# Side-chain choices in an antibody Fv against ferredoxin-2

## The starting interface

The starting design is an antibody Fv modelled against ferredoxin-2 from an unclassified member of the Bacillota, where it sits on a largely nonpolar patch of helices and loops. All structures and binding outcomes here come from computed models of the complex, and none has been measured.

Target sequence: MILAGDPEAPVLVRREWCKGCGICIAMCPKKVLEAEPDGKALVARPEDCIKCEMCEIMCPDFAVRVVAKKAAAPAQGREAVHDGK

Starting design: VH: DVQLQESGPSLVKPSQTLSLTCSVTGDSVSSNFWSWIRKFPGNRLEYMGYVLGERRIFYNPSLKSRISITRDTSKNQYYLDLNSVTTEDTATYYCANGILNYWGQGTLVTVSA VL: DIVLTQSPATLSVTPGNSVSLSCRASQSVWIFLHWYQQKSHESPRLLIKFADDLESGIPSRFSGSGSGTDFTLSINSVETEDFGMYFCQQNYGMTFTFGGGTKLEIK

The predicted pose of the binder on its target:
Amino acid sequence: MILAGDPEAPVLVRREWCKGCGICIAMCPKKVLEAEPDGKALVARPEDCIKCEMCEIMCPDFAVRVVAKKAAAPAQGREAVHDGK
Amino acid sequence: DVQLQESGPSLVKPSQTLSLTCSVTGDSVSSNFWSWIRKFPGNRLEYMGYVLGERRIFYNPSLKSRISITRDTSKNQYYLDLNSVTTEDTATYYCANGILNYWGQGTLVTVSA
Amino acid sequence: DIVLTQSPATLSVTPGNSVSLSCRASQSVWIFLHWYQQKSHESPRLLIKFADDLESGIPSRFSGSGSGTDFTLSINSVETEDFGMYFCQQNYGMTFTFGGGTKLEIK
């Protein structure tokens, strides 16, 4: 079992870069991320992550990283990738 | 609860700029992303674009030379400007939050000479 | 752009019967497919997010299924307030897009 905030979690948040915009939380289909009281993202349910990378893609501050992903398509326009996630 | 309300003119002449305001309560326009959508006669919906945080915007490529989406965090408002309108821009315009679970009531804008 | 094709365009149903509405994407959107209802002179209302996640406050007779390219909205025991337009929407691609809609009308 991977605990929230575990460095082995498939998703990591750099709190010092996170500005608490809430986008990654709203875009996560499995509610892997939650807002802490200051609005910054917390990895609450790492086991539910489907590794879709939308939180990383959408983060304007590059504070969110999906670390347990397979080789993925390039950044812009990668919605054409059908597997490998 | 988040509430959004569109305001602006209901009639715009061809070649003018359509300018709309969305007033937001219950959330800050400085967080999340904030969208404009329009619905044409015949029930076709088009996602127009969003503003995100301080520097990110997205414009639908079909509109990118004509559209501007901006915000004013002190008024908690964001704006749509659509340049050089034609009668094909007649639609009901909606503002909405990023995941589109809160929508304004919509405002019909008619482009007519 | 990712094209969403909804079928049928119009669906006539007697209240109490169940229906299924289809949305097909031109390329995979994973589960980033959402369903909206829009009644005459109203704003769209989110029904289902992420393919199968029922939005808070939406009656349980609504359900969604599917992933990738093929998605279904089901309405079990249609009620008179359910008539109107239904749209699917995807936010996986660079440009978010809507389907053309299905009109649900009384038979």

Numbering is sequential along each chain, and binder residues are marked heavy or light. Heavy S31 and N32 meet target C21, the latter through a backbone hydrogen bond. Heavy F33, L52, R56 and I99 together cover target I23, A26, M58 and P60, while light W30, I31, F32, F50 and Y92 lie across target M27, C28, P29, I50, C52 and M54. Each step mutates the best design so far, called the template, and is compared with it.

## Light CDR3 and the aromatic residues of CDR1

In step 1, light G93K is predicted to stabilize the complex. The glycine has no steady contact, and the lysine only grazes target M54. The pose shifts, however: heavy I99 reaches target M27 and light M94 reaches target M58, while light F32 and Y92 release target M27 and M54, respectively. The benefit may come from this reseating, and K93 enters the template.

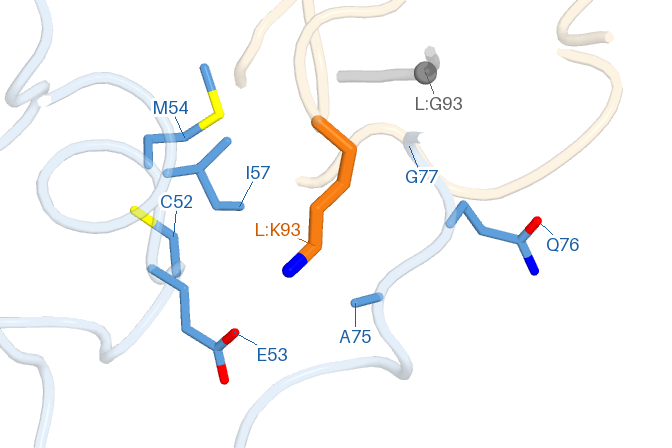
Light G93K near target M54 and I57, with the old binder laid onto the new pose, the old side chain in gray, the new one in orange and target residues in blue. Here and below, any dashes link polar atoms that lie close in one sampled model; the discussion ignores those that don't recur across predictions.

In step 2, the heavy F33P form performs worse than the template in the model. Phenylalanine spans target I23 and M58, whereas proline keeps only I23, and the pose moves. Proline's short ring and constrained backbone probably cannot bridge the two helical residues, so F33 stays.

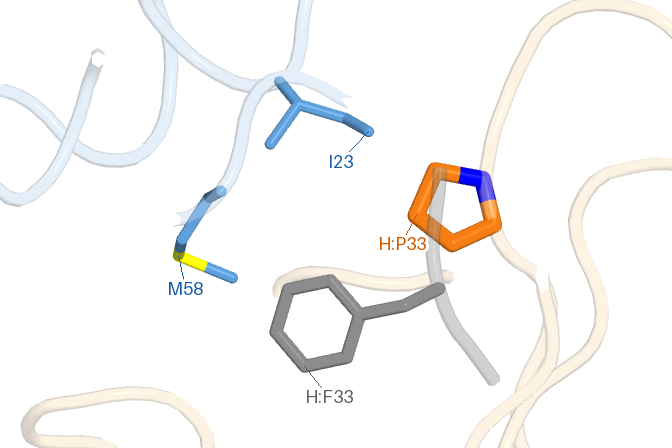
Heavy F33P with target I23 and M58.

The light F32I variant of step 3 is predicted to bind worse and is set aside. Isoleucine holds target P29 and M54 but loses C52, and the shifted pose breaks the salt bridge between light D53 and target K31. A branched chain seems a poor substitute for a flat ring here.

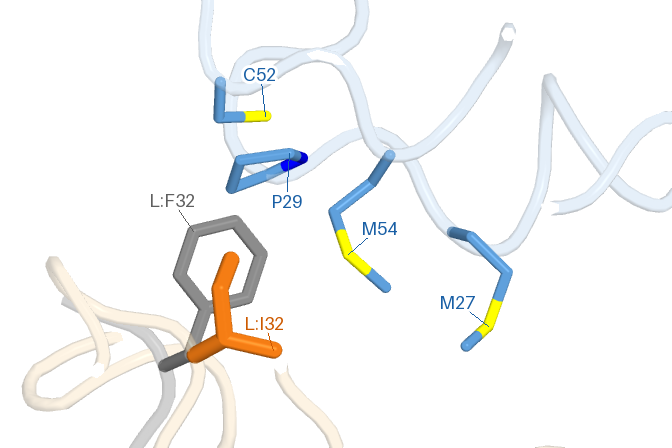
Light F32I among target M27, P29, C52 and M54.

Heavy F33Y, in step 4, leaves the computed stability about unchanged. Tyrosine preserves the packing on target I23 and M58 and adds a hydrogen bond to the M58 backbone. That bond may only repay the cost of taking the hydroxyl out of water, and the template keeps phenylalanine.

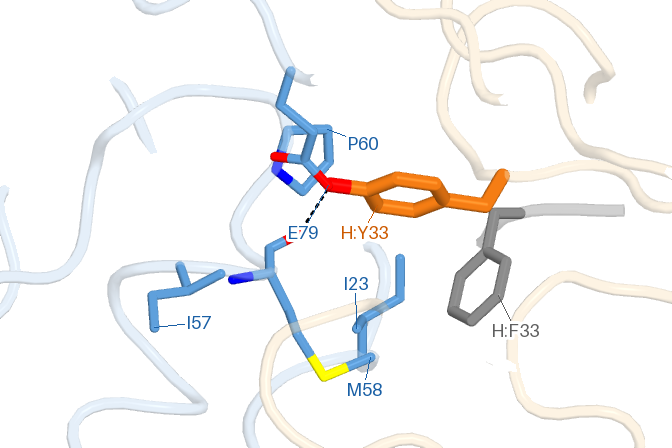
Heavy F33Y beside target I23, M58 and P60.

In step 5, the light F96W form is predicted to outperform the template and replaces it. Phenylalanine has no steady partner, while the larger indole brushes target M58. Elsewhere, heavy Y50 settles on target M58, heavy R56 on target P60 and light F32 on target M27, suggesting that the added bulk helps seat other side chains.

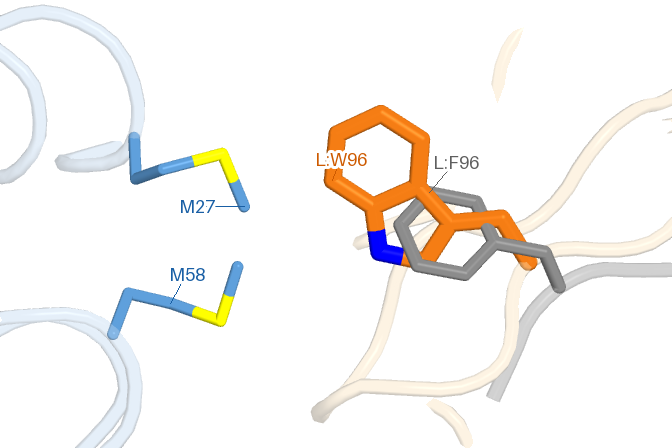
Light F96W near target M27 and M58.

The light N91Q variant of step 6 is expected to bind worse and is dropped. Both amides make only glancing contact with target M27 and M54, but heavy S31, Y50 and R56 lose their packing. The longer side chain may disturb the fit across the two chains, though its own contacts do not explain the result.

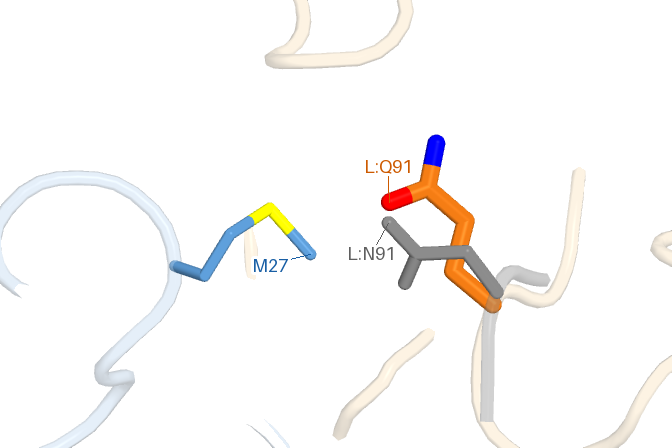
Light N91Q next to target M27.

In step 7, light Y92N strongly destabilizes the modelled complex, so Y92 remains. The tyrosine rests against target M54, which asparagine hardly reaches, and heavy F33, Y50 and L52 each lose a contact. Methionine packs well against aromatic faces, and a small polar amide probably cannot offer the same support.

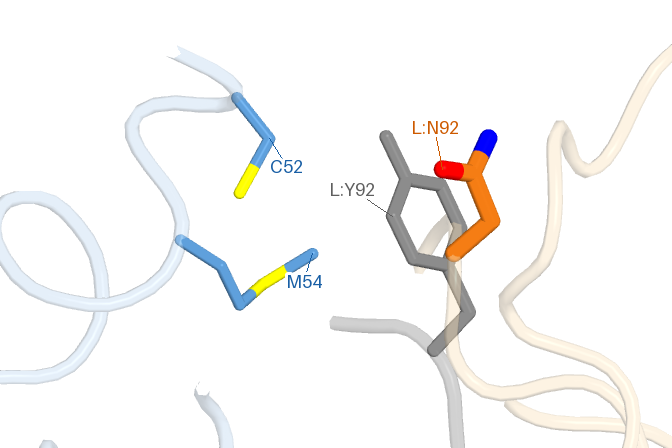
Light Y92N with target C52 and M54.

## Heavy CDR1 beside target I23 and A26

In step 8, the heavy N32F form performs better than the template by prediction. Asparagine's backbone hydrogen bond to target C21 gives way to a ring lying on target I23 and A26. Covering this nonpolar helix surface apparently outweighs both that bond and the packing lost at heavy S31, light F32 and light M94. The mutation is carried forward.

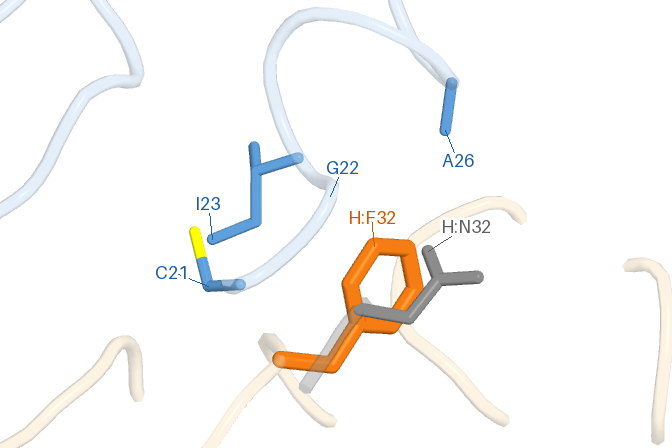
Heavy N32F against target C21, G22, I23 and A26.

Step 9 combines heavy F32N with heavy R55E, and the variant is predicted to bind worse. The restored asparagine gives up target I23 and A26 without regaining a steady contact, and heavy position 55 has none with either charge. Losing the ring is a plausible cause given step 8, but R55E is not tested alone. Neither mutation is kept.

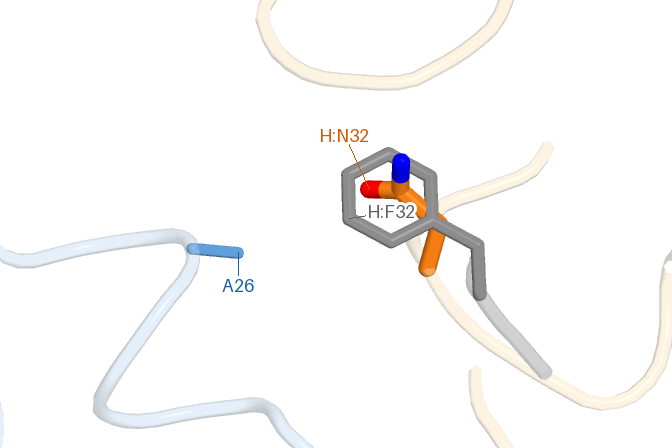
Heavy F32N near target A26.

Heavy F32H, in step 10, destabilizes the complex in the model. Histidine only skims target C21 and I23, and neither it nor heavy I99 packs against target A26. A smaller, more polar ring appears to suit this surface less well, and phenylalanine is retained.

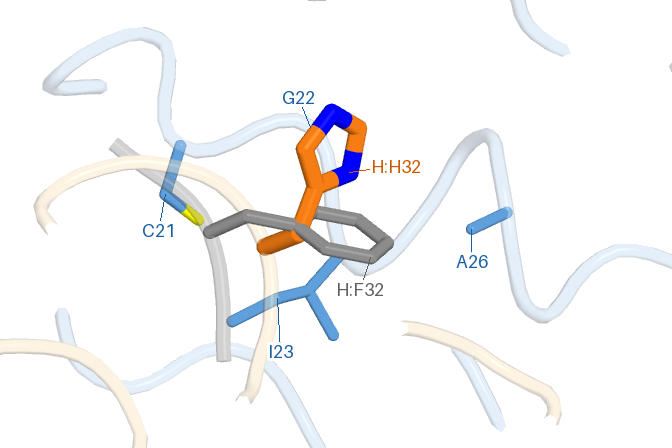
Heavy F32H with target C21, G22, I23 and A26.

## The light chain around target P29 and M54

In step 11, the light F32W form is predicted to perform far worse than the template and is discarded. Tryptophan keeps target P29, C52 and M54 and even adds I50, but light Y92 comes off target M54 and heavy L52 off target I23. The indole may be too large, extending its own reach at the expense of other packing.

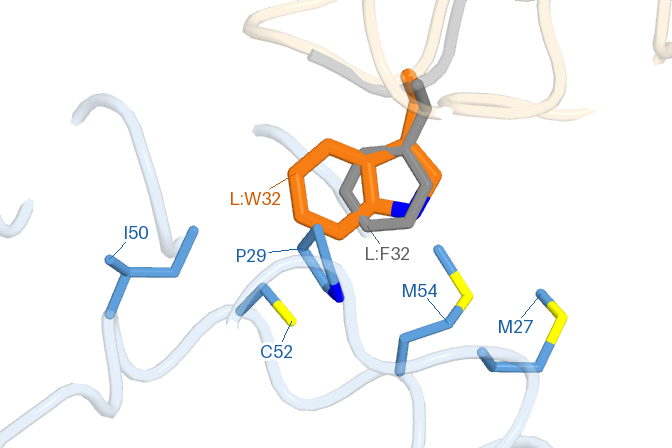
Light F32W among target M27, P29, I50, C52 and M54.

The light I31V variant of step 12 is expected to bind better and becomes the template. Valine sits on target P29 just as isoleucine does, and nothing else changes, so the contacts leave the gain unexplained.

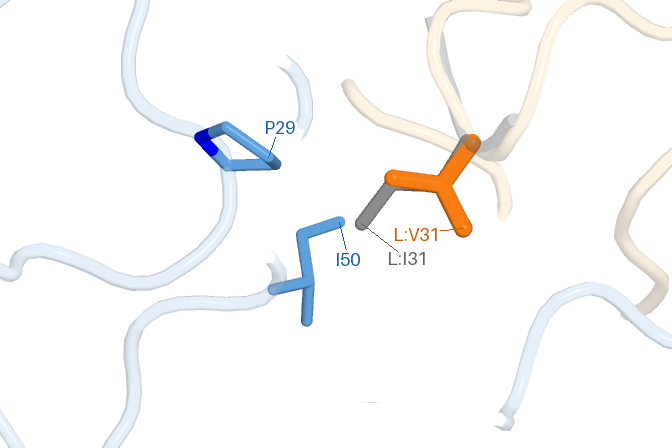
Light I31V beside target P29 and I50.

In step 13, light Y92S lowers the predicted stability and is not adopted. Serine scarcely meets target M54, the pose shifts, and light K93 loses the packing it has by now acquired on target M54 and I57. As with asparagine, a small polar group seems unable to replace the ring.

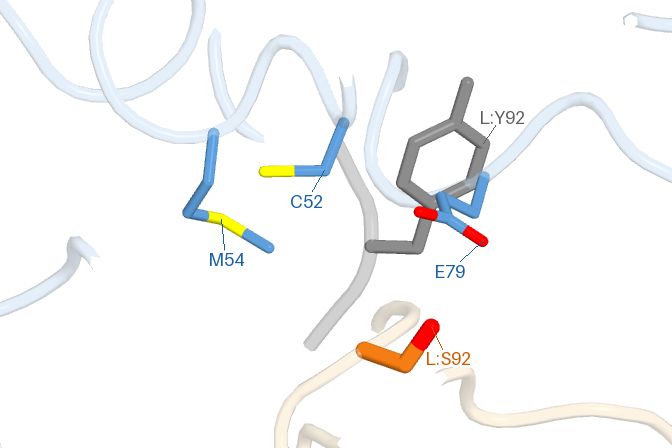
Light Y92S near target C52 and M54.

In step 14, the light F32M form falls below the template in the model. Like isoleucine, methionine keeps target P29 and M54 but misses C52, and light K93 also leaves target M54. Together with steps 3 and 11, this suggests that the site selects for size and shape as well as hydrophobicity. Light F32 stays.

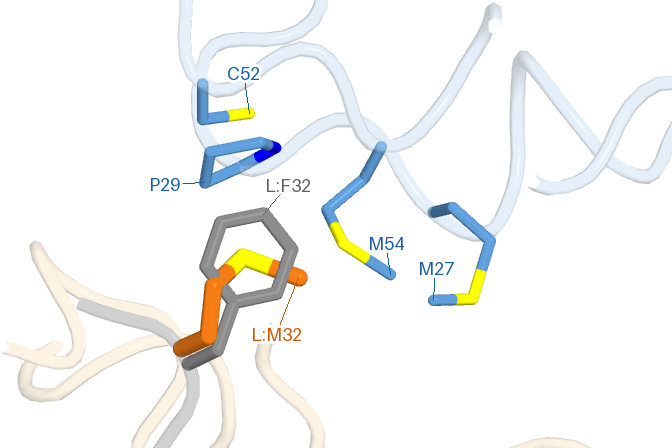
Light F32M with target M27, P29, C52 and M54.

## Heavy CDR2 and light CDR3 around target M54 to P60

The heavy R56V variant of step 15 is predicted to bind worse. In this template the arginine donates a hydrogen bond to the backbone of target C59, whereas valine makes no steady contact. Heavy Y50, L52 and I99 also lose packing, so the long polar side chain may help position the heavy chain. It is retained.

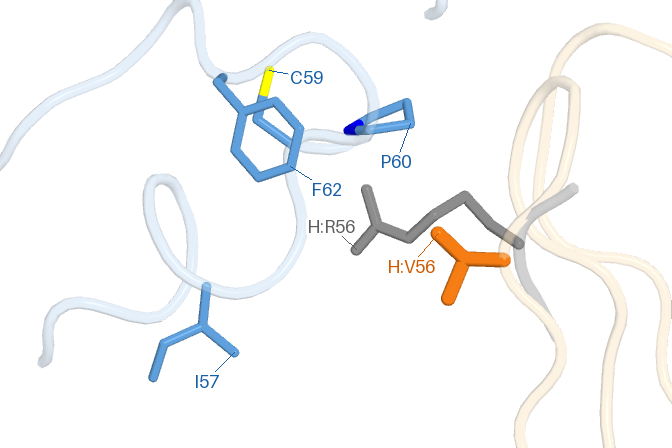
Heavy R56V near target I57, C59, P60 and F62.

Step 16 pairs heavy L52V with light Y92F, and together they are predicted to stabilize the complex. Valine maintains the contacts with target I23 and P60, phenylalanine maintains that with target M54, and light W96 now packs against target M27. Slightly smaller side chains may allow closer seating, but neither mutation can be credited separately. Both are kept.

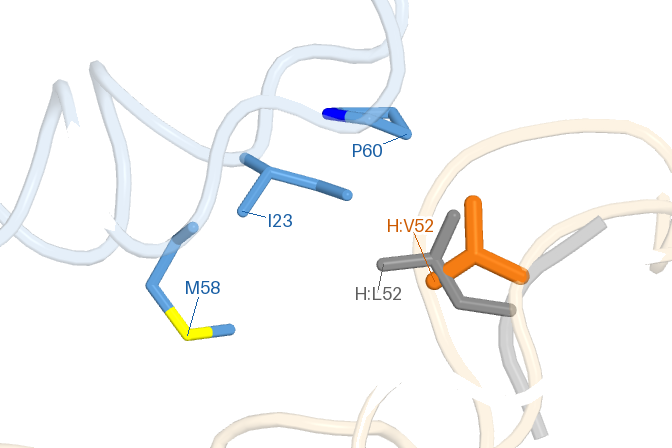
Heavy L52V with target I23, M58 and P60.

## What the target favors

The best design overall carries heavy N32F and L52V with light I31V, Y92F, G93K and F96W. It is predicted to bind far better than the starting design, and its interface is modelled with confidence.

Final design: VH: DVQLQESGPSLVKPSQTLSLTCSVTGDSVSSFFWSWIRKFPGNRLEYMGYVVGERRIFYNPSLKSRISITRDTSKNQYYLDLNSVTTEDTATYYCANGILNYWGQGTLVTVSA VL: DIVLTQSPATLSVTPGNSVSLSCRASQSVWVFLHWYQQKSHESPRLLIKFADDLESGIPSRFSGSGSGTDFTLSINSVETEDFGMYFCQQNFKMTWTFGGGTKLEIK

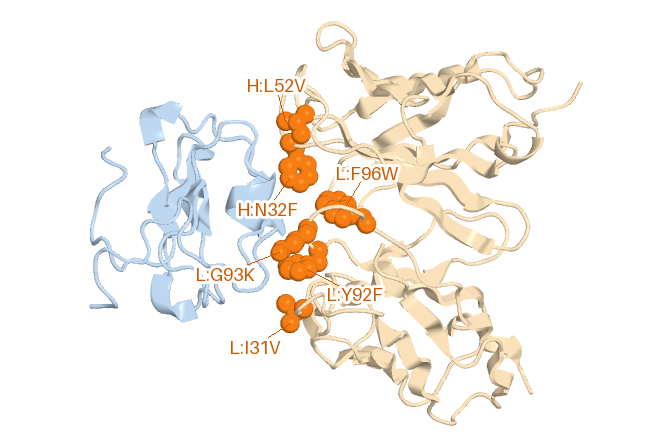
The whole final complex, with the target in pale blue, the binder in pale orange and the side chains that differ from the start as orange spheres.

The predictions favor aromatic cover over the target's nonpolar surface: phenylalanine at heavy 32 for target I23 and A26, phenylalanine or tyrosine at heavy 33 for target I23 and M58, and tryptophan at light 96 for target M27 and M58. Light 92 calls for a ring against target M54, and light 32 prefers phenylalanine among target M27, P29, C52 and M54. Heavy Y50 and I99 and light W30 and F50 complete the packing, though they are not varied.

Valine suffices at light 31 and heavy 52, beside target P29 and P60 respectively. The models also favor lysine at light 93 and arginine at heavy 56, and the final complex includes the salt bridge from light D53 to target K31. They disfavor polar replacements at heavy 32, small polar residues at light 92, proline at heavy 33, glutamine at light 91, and either an aliphatic chain or a larger ring at light 32.